# Side-chain substitutions in a minibinder against a bacterial C_GCAxxG_C_C family protein

The target was a bacterial C_GCAxxG_C_C family protein, represented by this sequence: MSNEEKQALAEQAYEKAVKYELDYGCCPQCVLATVQETVGIVDDATIKASHGLSGGGGLVGLGACGALTGGLMALSAKFGRDRDKLDRGRYINNFKKNKELVERFRAEFGGITCEELQKQFTGRTYDMWRTEEYKAFDDARGNKCAHATGTVTKWVIEML

The starting minibinder had 63 residues: VFDQSPGESPEEYARRRAAYRDAMRAEWRALKRAGDSAETRRRRRQLLFLRELAGFSRSEVVV

Predicted starting complex, target first:
């Protein structure tokens, strides 16, 4: 695949992942579903398993942004240690890829956790398990989480 | 979640919960009238999740 072809796919992946997040929510699944459709390296079981990483893990906000964790899982679908290779090492090349993604994300968005991004996007954090709080967050963030989802998806495609 | 407040009677809670459901139903109807756009799809997604958090079935809100 030429660099021009990869860049075109990456831009298309950005747009698709943005649309998926706006339509369906749950950033990690949107990243992974888009990567699956773009390059075929992600299976359905992986998409399902990522669901719990939404909203900083179980919507509690304390863990990493779901767009970032979805991206880490997508890179690991290609570069990760296979189940039958656990005794062969820690697979540092996957961690090098993952580290690059985390560093890009932090530089672009000013944080890595869901709560940090909530603060960056809206000026505060929210208890997403309360109806009024979730509504206030969703209204205030607008498309910013969808943009993060698209951005990570684009970077993943570029880094494959 | 849409919790009963401290000191709220079961009857007061039921009325407040029903009012919230009715407000969501009204908003769903308004979104239907507004047509299909990126913004209306986002608002429908928001509403569908708010009803899950509040414990309403899909049929109680999607009208």
């Amino acid at each position: 695949m030429s660099n021009e072809e990869k860049q075109a796919l990456a831009e298309q992946a950005y747009e698709k992942a943005v649309k998926y997040e706006l339509d369906y929510g749950c950033c990690p699944q949107c990243v992974l579903a888009t990567v699956q459709e773009t390059v075929g390296i992600v299976d359905d079981a992986t998409i399902k398993a990522s669901h719990g990483l939404s909203g900083g893990g179980g919507l509690v906000g304390l863990g990493a942004c779901g767009a970032l964790t979805g991206g880490l899982m997508a890179l690991s679908a290609k570069f990760g240690r296979d189940r039958d290779k656990l005794d062969r090492g820690r697979y540092i090349n996957n961690f090098k890829k993952n580290k690059e993604l985390v560093e890009r994300f932090r530089a672009e968005f000013g944080g890595i956790t869901c709560e940090e991004l909530q603060k960056q996007f809206t000026g505060r954090t929210y208890d997403m398990w309360r109806t009024e709080e979730y509504k206030a967050f969703d209204d205030a963030r607008g498309n910013k989480c969808a943009h993060a989802t698209g951005t990570v998806t684009k970077w993943v495609i570029e880094m494959l | 979640v849409f919790d009963q407040s401290p000191g709220e009677s079961p009857e007061e809670y039921a009325r407040r919960r029903a009012a919230y459901r009715d407000a969501m139903r009204a908003e769903w109807r308004a979104l239907k009238r507004a047509g299909d756009s990126a913004e209306t799809r986002r608002r429908r997604r928001q509403l569908l999740f708010l009803r899950e958090l509040a414990g309403f079935s899909r049929s109680e809100v999607v009208v």

The site brought together target residues Lys19 to Gly25, Leu59, and a stretch from Met128 to Gly142, forming a largely helical surface of charged and hydrophobic side chains. The binder faced it with its second helix, while binder Val1, in the N-terminal loop, made a backbone hydrogen bond with target Trp129. All structures and binding outcomes were computed from modelled complexes rather than measured. Each design was compared with the parent sequence, meaning the best sequence up to that point.

## 1. p.Arg45Tyr + p.Gln46Tyr

In the second helix, binder Arg45 formed salt bridges with target Glu21 and Asp138, hydrogen-bonded to the backbone of Glu21 and Leu22, and lay against Leu22, Asp23 and Tyr24. Binder Gln46 hydrogen-bonded to target Asp138 and Asp139. For the double tyrosine variant, predicted affinity declined sharply. No reliable binding pose emerged. Two bulky, neutral rings probably suited this acidic patch poorly, although their effects could not be separated.

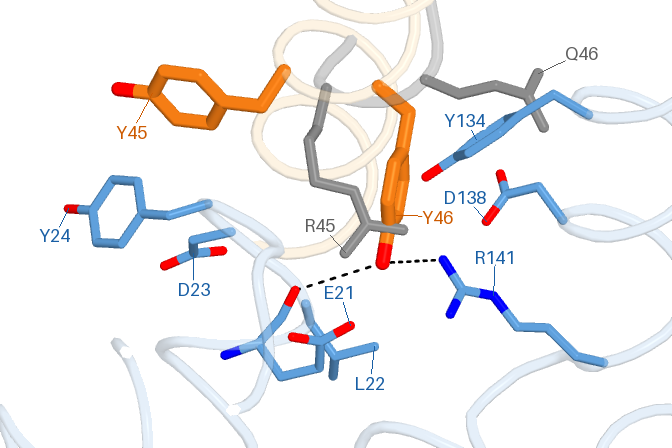
The p.Arg45Tyr + p.Gln46Tyr mutations near target Glu21, Tyr24 and Asp138, with old side chains in gray, new ones in orange and target residues in blue. Here and below, any dashes link polar atoms that lie close in one sampled model; the description keeps to bonds found in a majority of the models.

## 2. p.Arg45Val

This mutation replaced only Arg45, the binder's link between target Glu21 and Asp138. Modelling suggested that it would render the binder far less potent than the parent sequence. The binder could not be placed with confidence, presumably because valine has neither the reach nor the charge to join the two carboxylates.

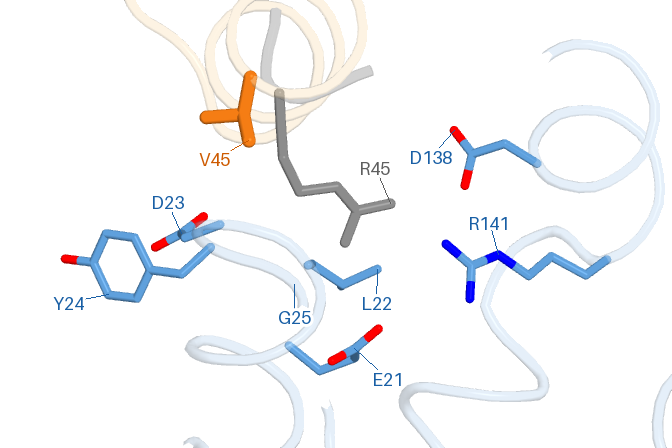
The p.Arg45Val mutation beside target Glu21, Leu22, Tyr24 and Asp138.

## 3. p.Arg42His + p.Phe49Leu

On the same helix, binder Arg42 touched target Leu22 and hydrogen-bonded to the Asp138 backbone, while binder Phe49 rested against target Leu59 and Tyr134. The variant was expected to bind much less tightly than the parent sequence. Its pose was uncertain. Shortening the cationic side chain, removing the aromatic ring, or both could have been responsible.

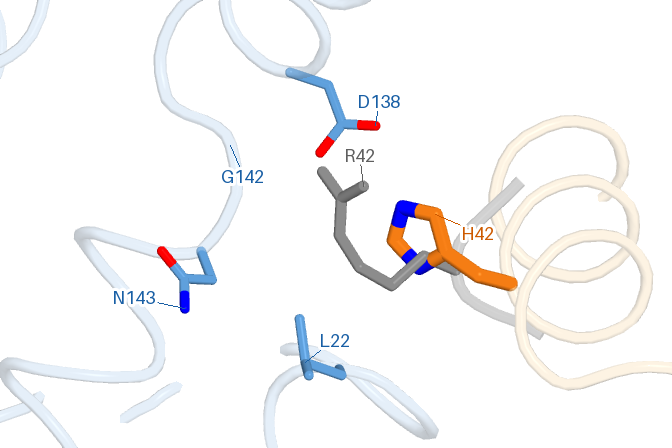
The p.Arg42His mutation near target Leu22, Asp138, Gly142 and Asn143.

## 4. p.Ser5Arg + p.Val62Leu

Ser5 and Val62 lay in loops at opposite ends of the binder sequence, neither in stable contact with the target. With both mutations, predicted binding improved, and this design became the parent sequence. Binder Arg5 formed a salt bridge with target Glu132, Leu62 made no lasting contact, and binder Arg42 lost its bond to the target backbone. The new charge pair was a plausible source of the gain, but neither mutation was tested alone.

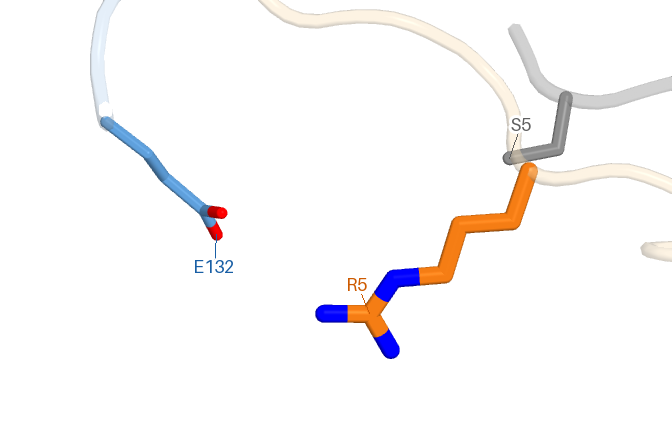
The p.Ser5Arg mutation with target Glu132.

## 5. p.Arg45Glu + p.Leu53Val

Binder Arg45 still bridged target Glu21 and Asp138, and binder Leu53, two helical turns along, sat against target Trp129, Thr131 and Tyr134. The pair of mutations was predicted to be a major setback. No dependable complex was obtained. Glutamate would be expected to repel the target's acids, and the shorter valine may have compounded the loss.

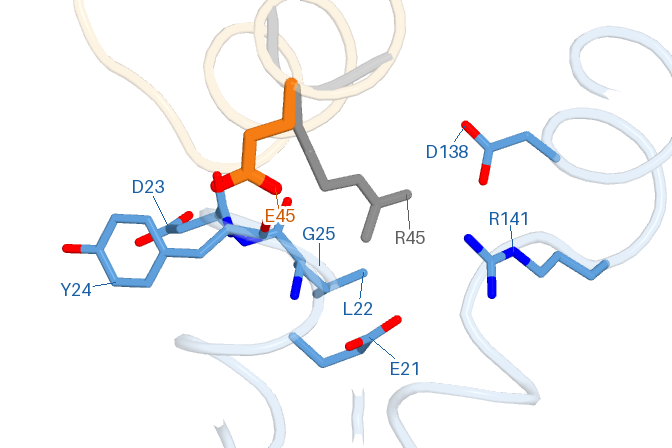
The p.Arg45Glu mutation, overlaid on the parent pose, near target Glu21, Asp23, Asp138 and Arg141.

## 6. p.Asp3His

Asp3, in the binder's N-terminal loop, formed a salt bridge with target Arg130. For the histidine variant, computed affinity held about steady, and the parent sequence was retained. His3 leaned against the same arginine, suggesting that contact with the ring could substitute for the ion pair, or that the pair contributed little.

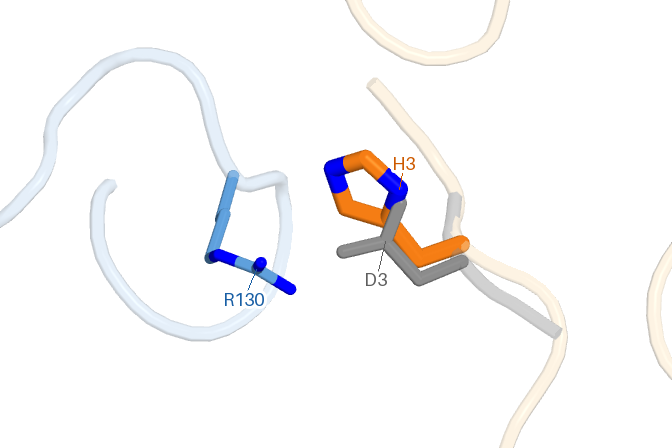
The p.Asp3His mutation beside target Arg130.

## 7. p.Arg5Met + p.Leu53Tyr

Binder Arg5 paired with target Glu132, and binder Leu53 contacted target Trp129, Thr131 and Tyr134. Together, the mutations were predicted to make the binder much less potent. Met5 had no stable partner. Tyr53 hydrogen-bonded to the backbone of target Met128 but gave up Trp129, and binder Arg45 lost its contacts with target Glu21 and Leu22. The larger ring may have shifted the helix, although the missing Arg5 salt bridge could also have mattered.

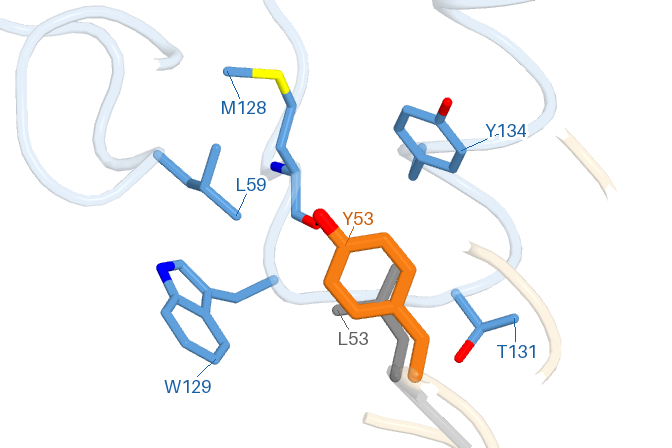
The p.Leu53Tyr mutation among target Leu59, Met128, Trp129, Thr131 and Tyr134.

## 8. p.Arg43Leu

Arg43, in the binder's second helix, had no persistent target contact in the parent sequence, although it had lain near target Lys135 in the starting complex. The leucine variant was expected to bind more tightly, and it became the parent sequence. Leu43 only grazed target Asp139, but its neighbours gained contacts: binder Arg41 settled against target Lys19, and binder Arg42 lay against target Asp138 and recovered its backbone hydrogen bond. The benefit therefore seemed indirect, perhaps arising from reduced repulsion among clustered positive charges.

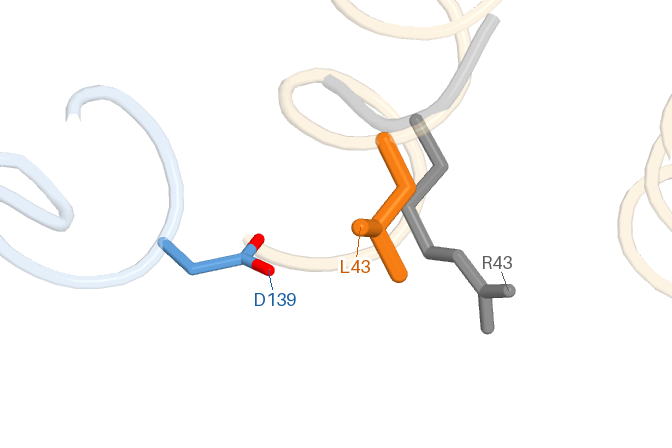
The p.Arg43Leu mutation near target Asp139.

## 9. p.Arg42Val + p.Gln46Phe

Binder Arg42 now formed salt bridges with target Asp138 and Asp139, both of which also accepted hydrogen bonds from binder Gln46. With valine and phenylalanine at these positions, predicted binding weakened greatly. Modelling gave no convincing arrangement of the two proteins, consistent with nonpolar side chains depriving the aspartates of their partners.

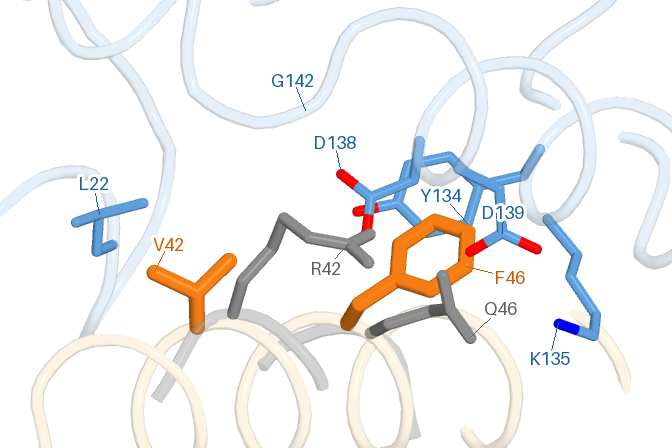
The p.Arg42Val + p.Gln46Phe mutations, overlaid on the parent pose, near target Lys135, Asp138 and Asp139.

## 10. p.Leu50Ile

Leu50, in the binder's second helix, nestled against target Thr131, Tyr134 and Lys135. By prediction, isoleucine was a likely setback. It touched the same residues, and binder Gln46 gained contact with target Tyr134, but binder Val1 and Asp3 lost their respective bonds to target Thr131 and Arg130. Branching nearer the backbone may have altered the fit enough to disturb the N-terminal loop.

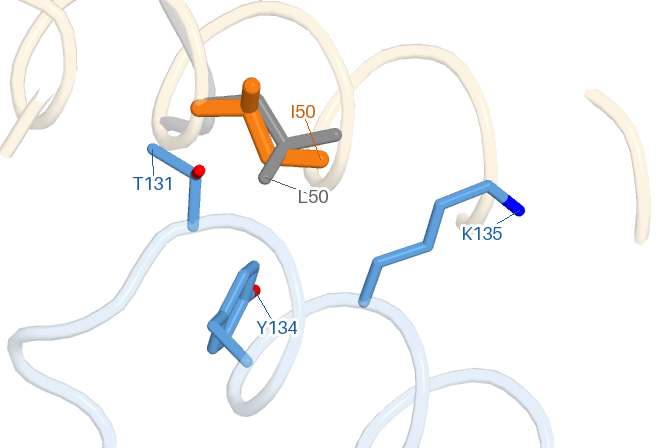
The p.Leu50Ile mutation against target Thr131, Tyr134 and Lys135.

## 11. p.Ala38Val + p.Leu50Lys

Binder Ala38, early in the second helix, only brushed target Leu22, whereas binder Leu50 met target Thr131, Tyr134 and Lys135. For this variant, modelled affinity fell steeply. Val38 made marginal contact with target Leu22 and Asn143, and Lys50 no longer touched target Thr131, although binder Gln46 gained contacts. A positive charge beside target Lys135 was the likelier cause, but the design did not isolate it.

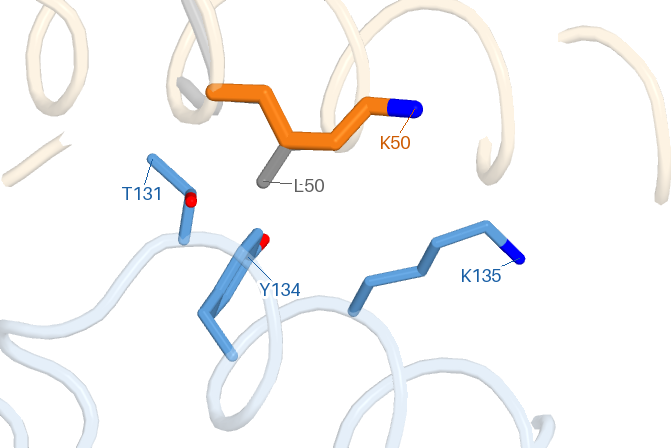
The p.Leu50Lys mutation with target Thr131, Tyr134 and Lys135.

## 12. p.Arg42Ile

Besides pairing with target Asp138 and Asp139, binder Arg42 bonded to the Asp138 backbone and touched target Gly142. Isoleucine was predicted to leave the binder far less potent than the parent sequence. Ile42 contacted only target Leu22, and binder Arg41 ceased to rest on target Lys19 and Leu22. A small hydrophobic contact apparently could not replace the arginine's polar network.

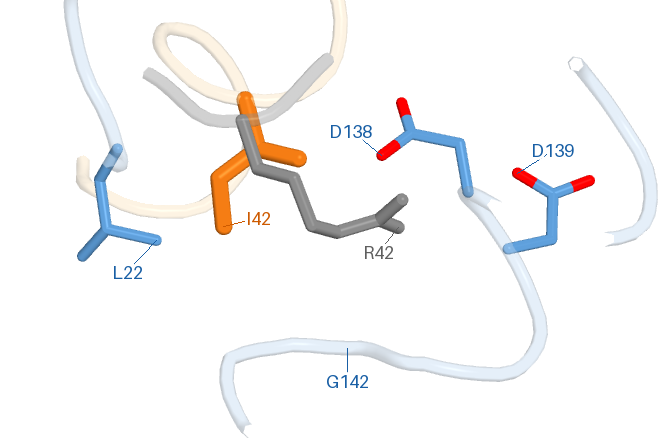
The p.Arg42Ile mutation near target Leu22, Asp138, Asp139 and Gly142.

## 13. p.Arg42Tyr

Here binder Arg42, the partner of target Asp138 and Asp139, gave way to a neutral hydrogen-bond donor. The variant was expected to bind far less tightly. Tyr42 touched target Leu22 and hydrogen-bonded to Asp138, but binder Arg41 lost its packing against target Lys19, Leu22 and Asp23. New contacts from binder Phe2, Arg5 and Arg16 to target Glu132 did not compensate. Position 42 thus appeared to need charge as well as reach.

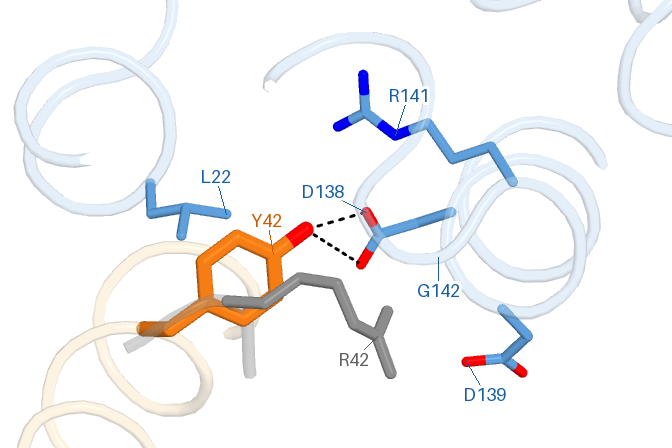
The p.Arg42Tyr mutation among target Leu22, Asp138, Asp139 and Arg141.

## 14. p.Arg41Tyr

Binder Arg41 formed a salt bridge with target Asp23 and lay along target Leu22 and the like-charged Lys19. With tyrosine in its place, computed binding weakened severely. No trustworthy pose remained, which suggested that the salt bridge and flexible side chain were worth more than any relief from repulsion by the lysine.

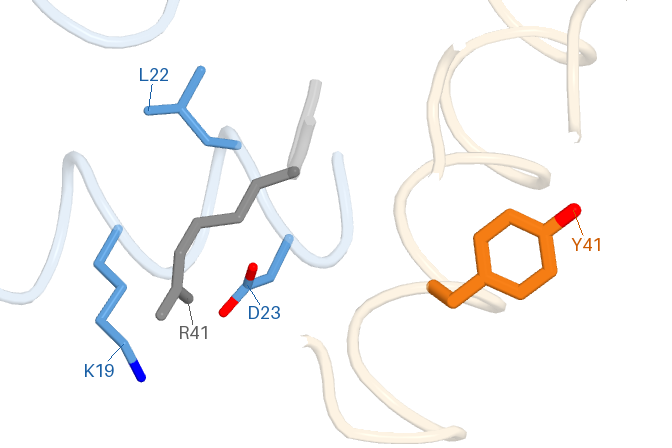
The p.Arg41Tyr mutation, overlaid on the parent pose, beside target Lys19, Leu22 and Asp23.

## 15. p.Ala54Arg

Ala54, late in the binder's second helix, made only glancing contact with target Thr131. Arginine was predicted to be a step backward. It formed a salt bridge with target Glu132, but binder Val1 lost its backbone bonds to target Trp129 and Thr131, and binder Asp3 lost its pairing with target Arg130. The long side chain may have displaced the N-terminal loop.

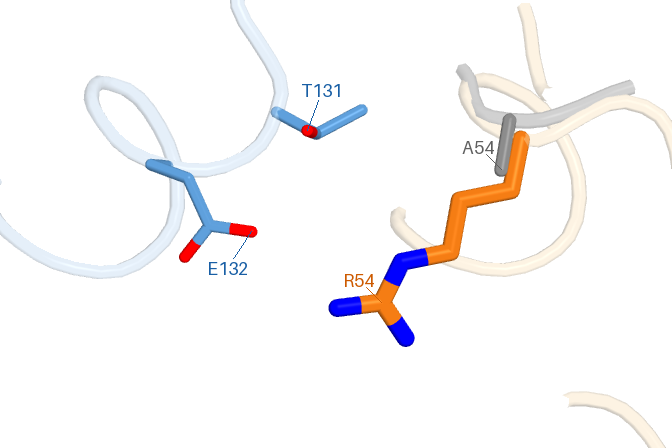
The p.Ala54Arg mutation near target Thr131 and Glu132.

## 16. p.Asp3Pro + p.Phe56Asp

Binder Asp3 paired with target Arg130, while Phe56, in the binder's C-terminal loop, had no regular target contact. For this variant, predicted affinity dropped markedly. Pro3 rested on target Arg130, Asp56 found no stable partner, and binder Arg41 no longer lay against target Lys19. These contacts did not explain so large a loss, since histidine had removed the same salt bridge harmlessly. Either mutation might have changed the binder's own conformation.

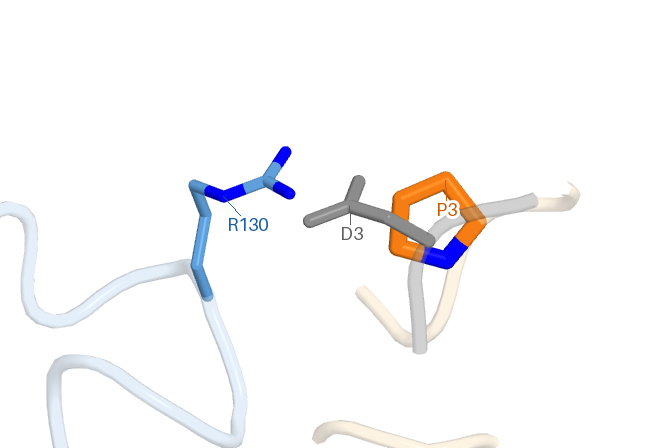
The p.Asp3Pro mutation beside target Arg130.

## The preferred design and the requirements of the site

The best sequence was design 8, carrying p.Ser5Arg + p.Arg43Leu + p.Val62Leu, which was predicted to bind far better than the starting minibinder: VFDQRPGESPEEYARRRAAYRDAMRAEWRALKRAGDSAETRRLRRQLLFLRELAGFSRSEVLV

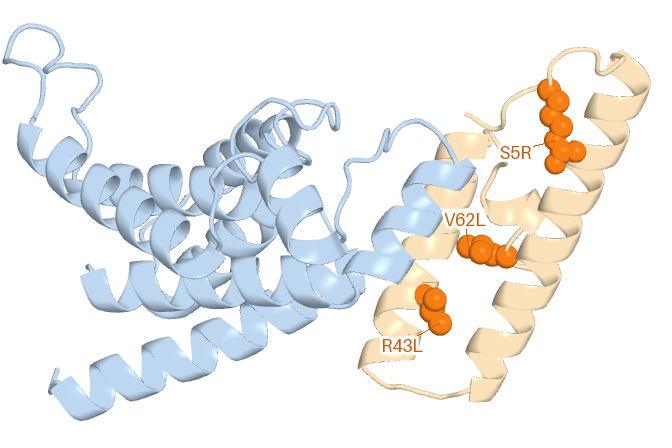
The whole final complex, with the target in pale blue, the binder in pale orange and side chains that differ from the start as orange spheres.

The predictions favored a binder helix with a polar section followed by a hydrophobic one. In the first, Arg41 paired with target Asp23, Arg42 with target Asp138 and Asp139, and Arg45 with target Glu21 and Asp138. Every single replacement of these arginines was very costly. Binder Gln46 added hydrogen bonds to target Asp138 and Asp139. In the second section, binder Phe49, Leu50 and Leu53 surrounded target Tyr134, with leucine preferred even to isoleucine at position 50. Evidence for positions 46, 49 and 53 was less direct, as they were changed only alongside other residues.

Around this core, the models favored leucine over arginine at binder position 43, and an N-terminal loop able to make backbone bonds with target Trp129 and Thr131. Binder Arg5 and Leu62 were favored as a pair, although the Arg5 salt bridge did not persist in the final complex. The predictions argued against neutral or acidic replacements for the three central arginines, against charge or altered shape in the hydrophobic section, and against peripheral salt bridges gained at the expense of existing contacts.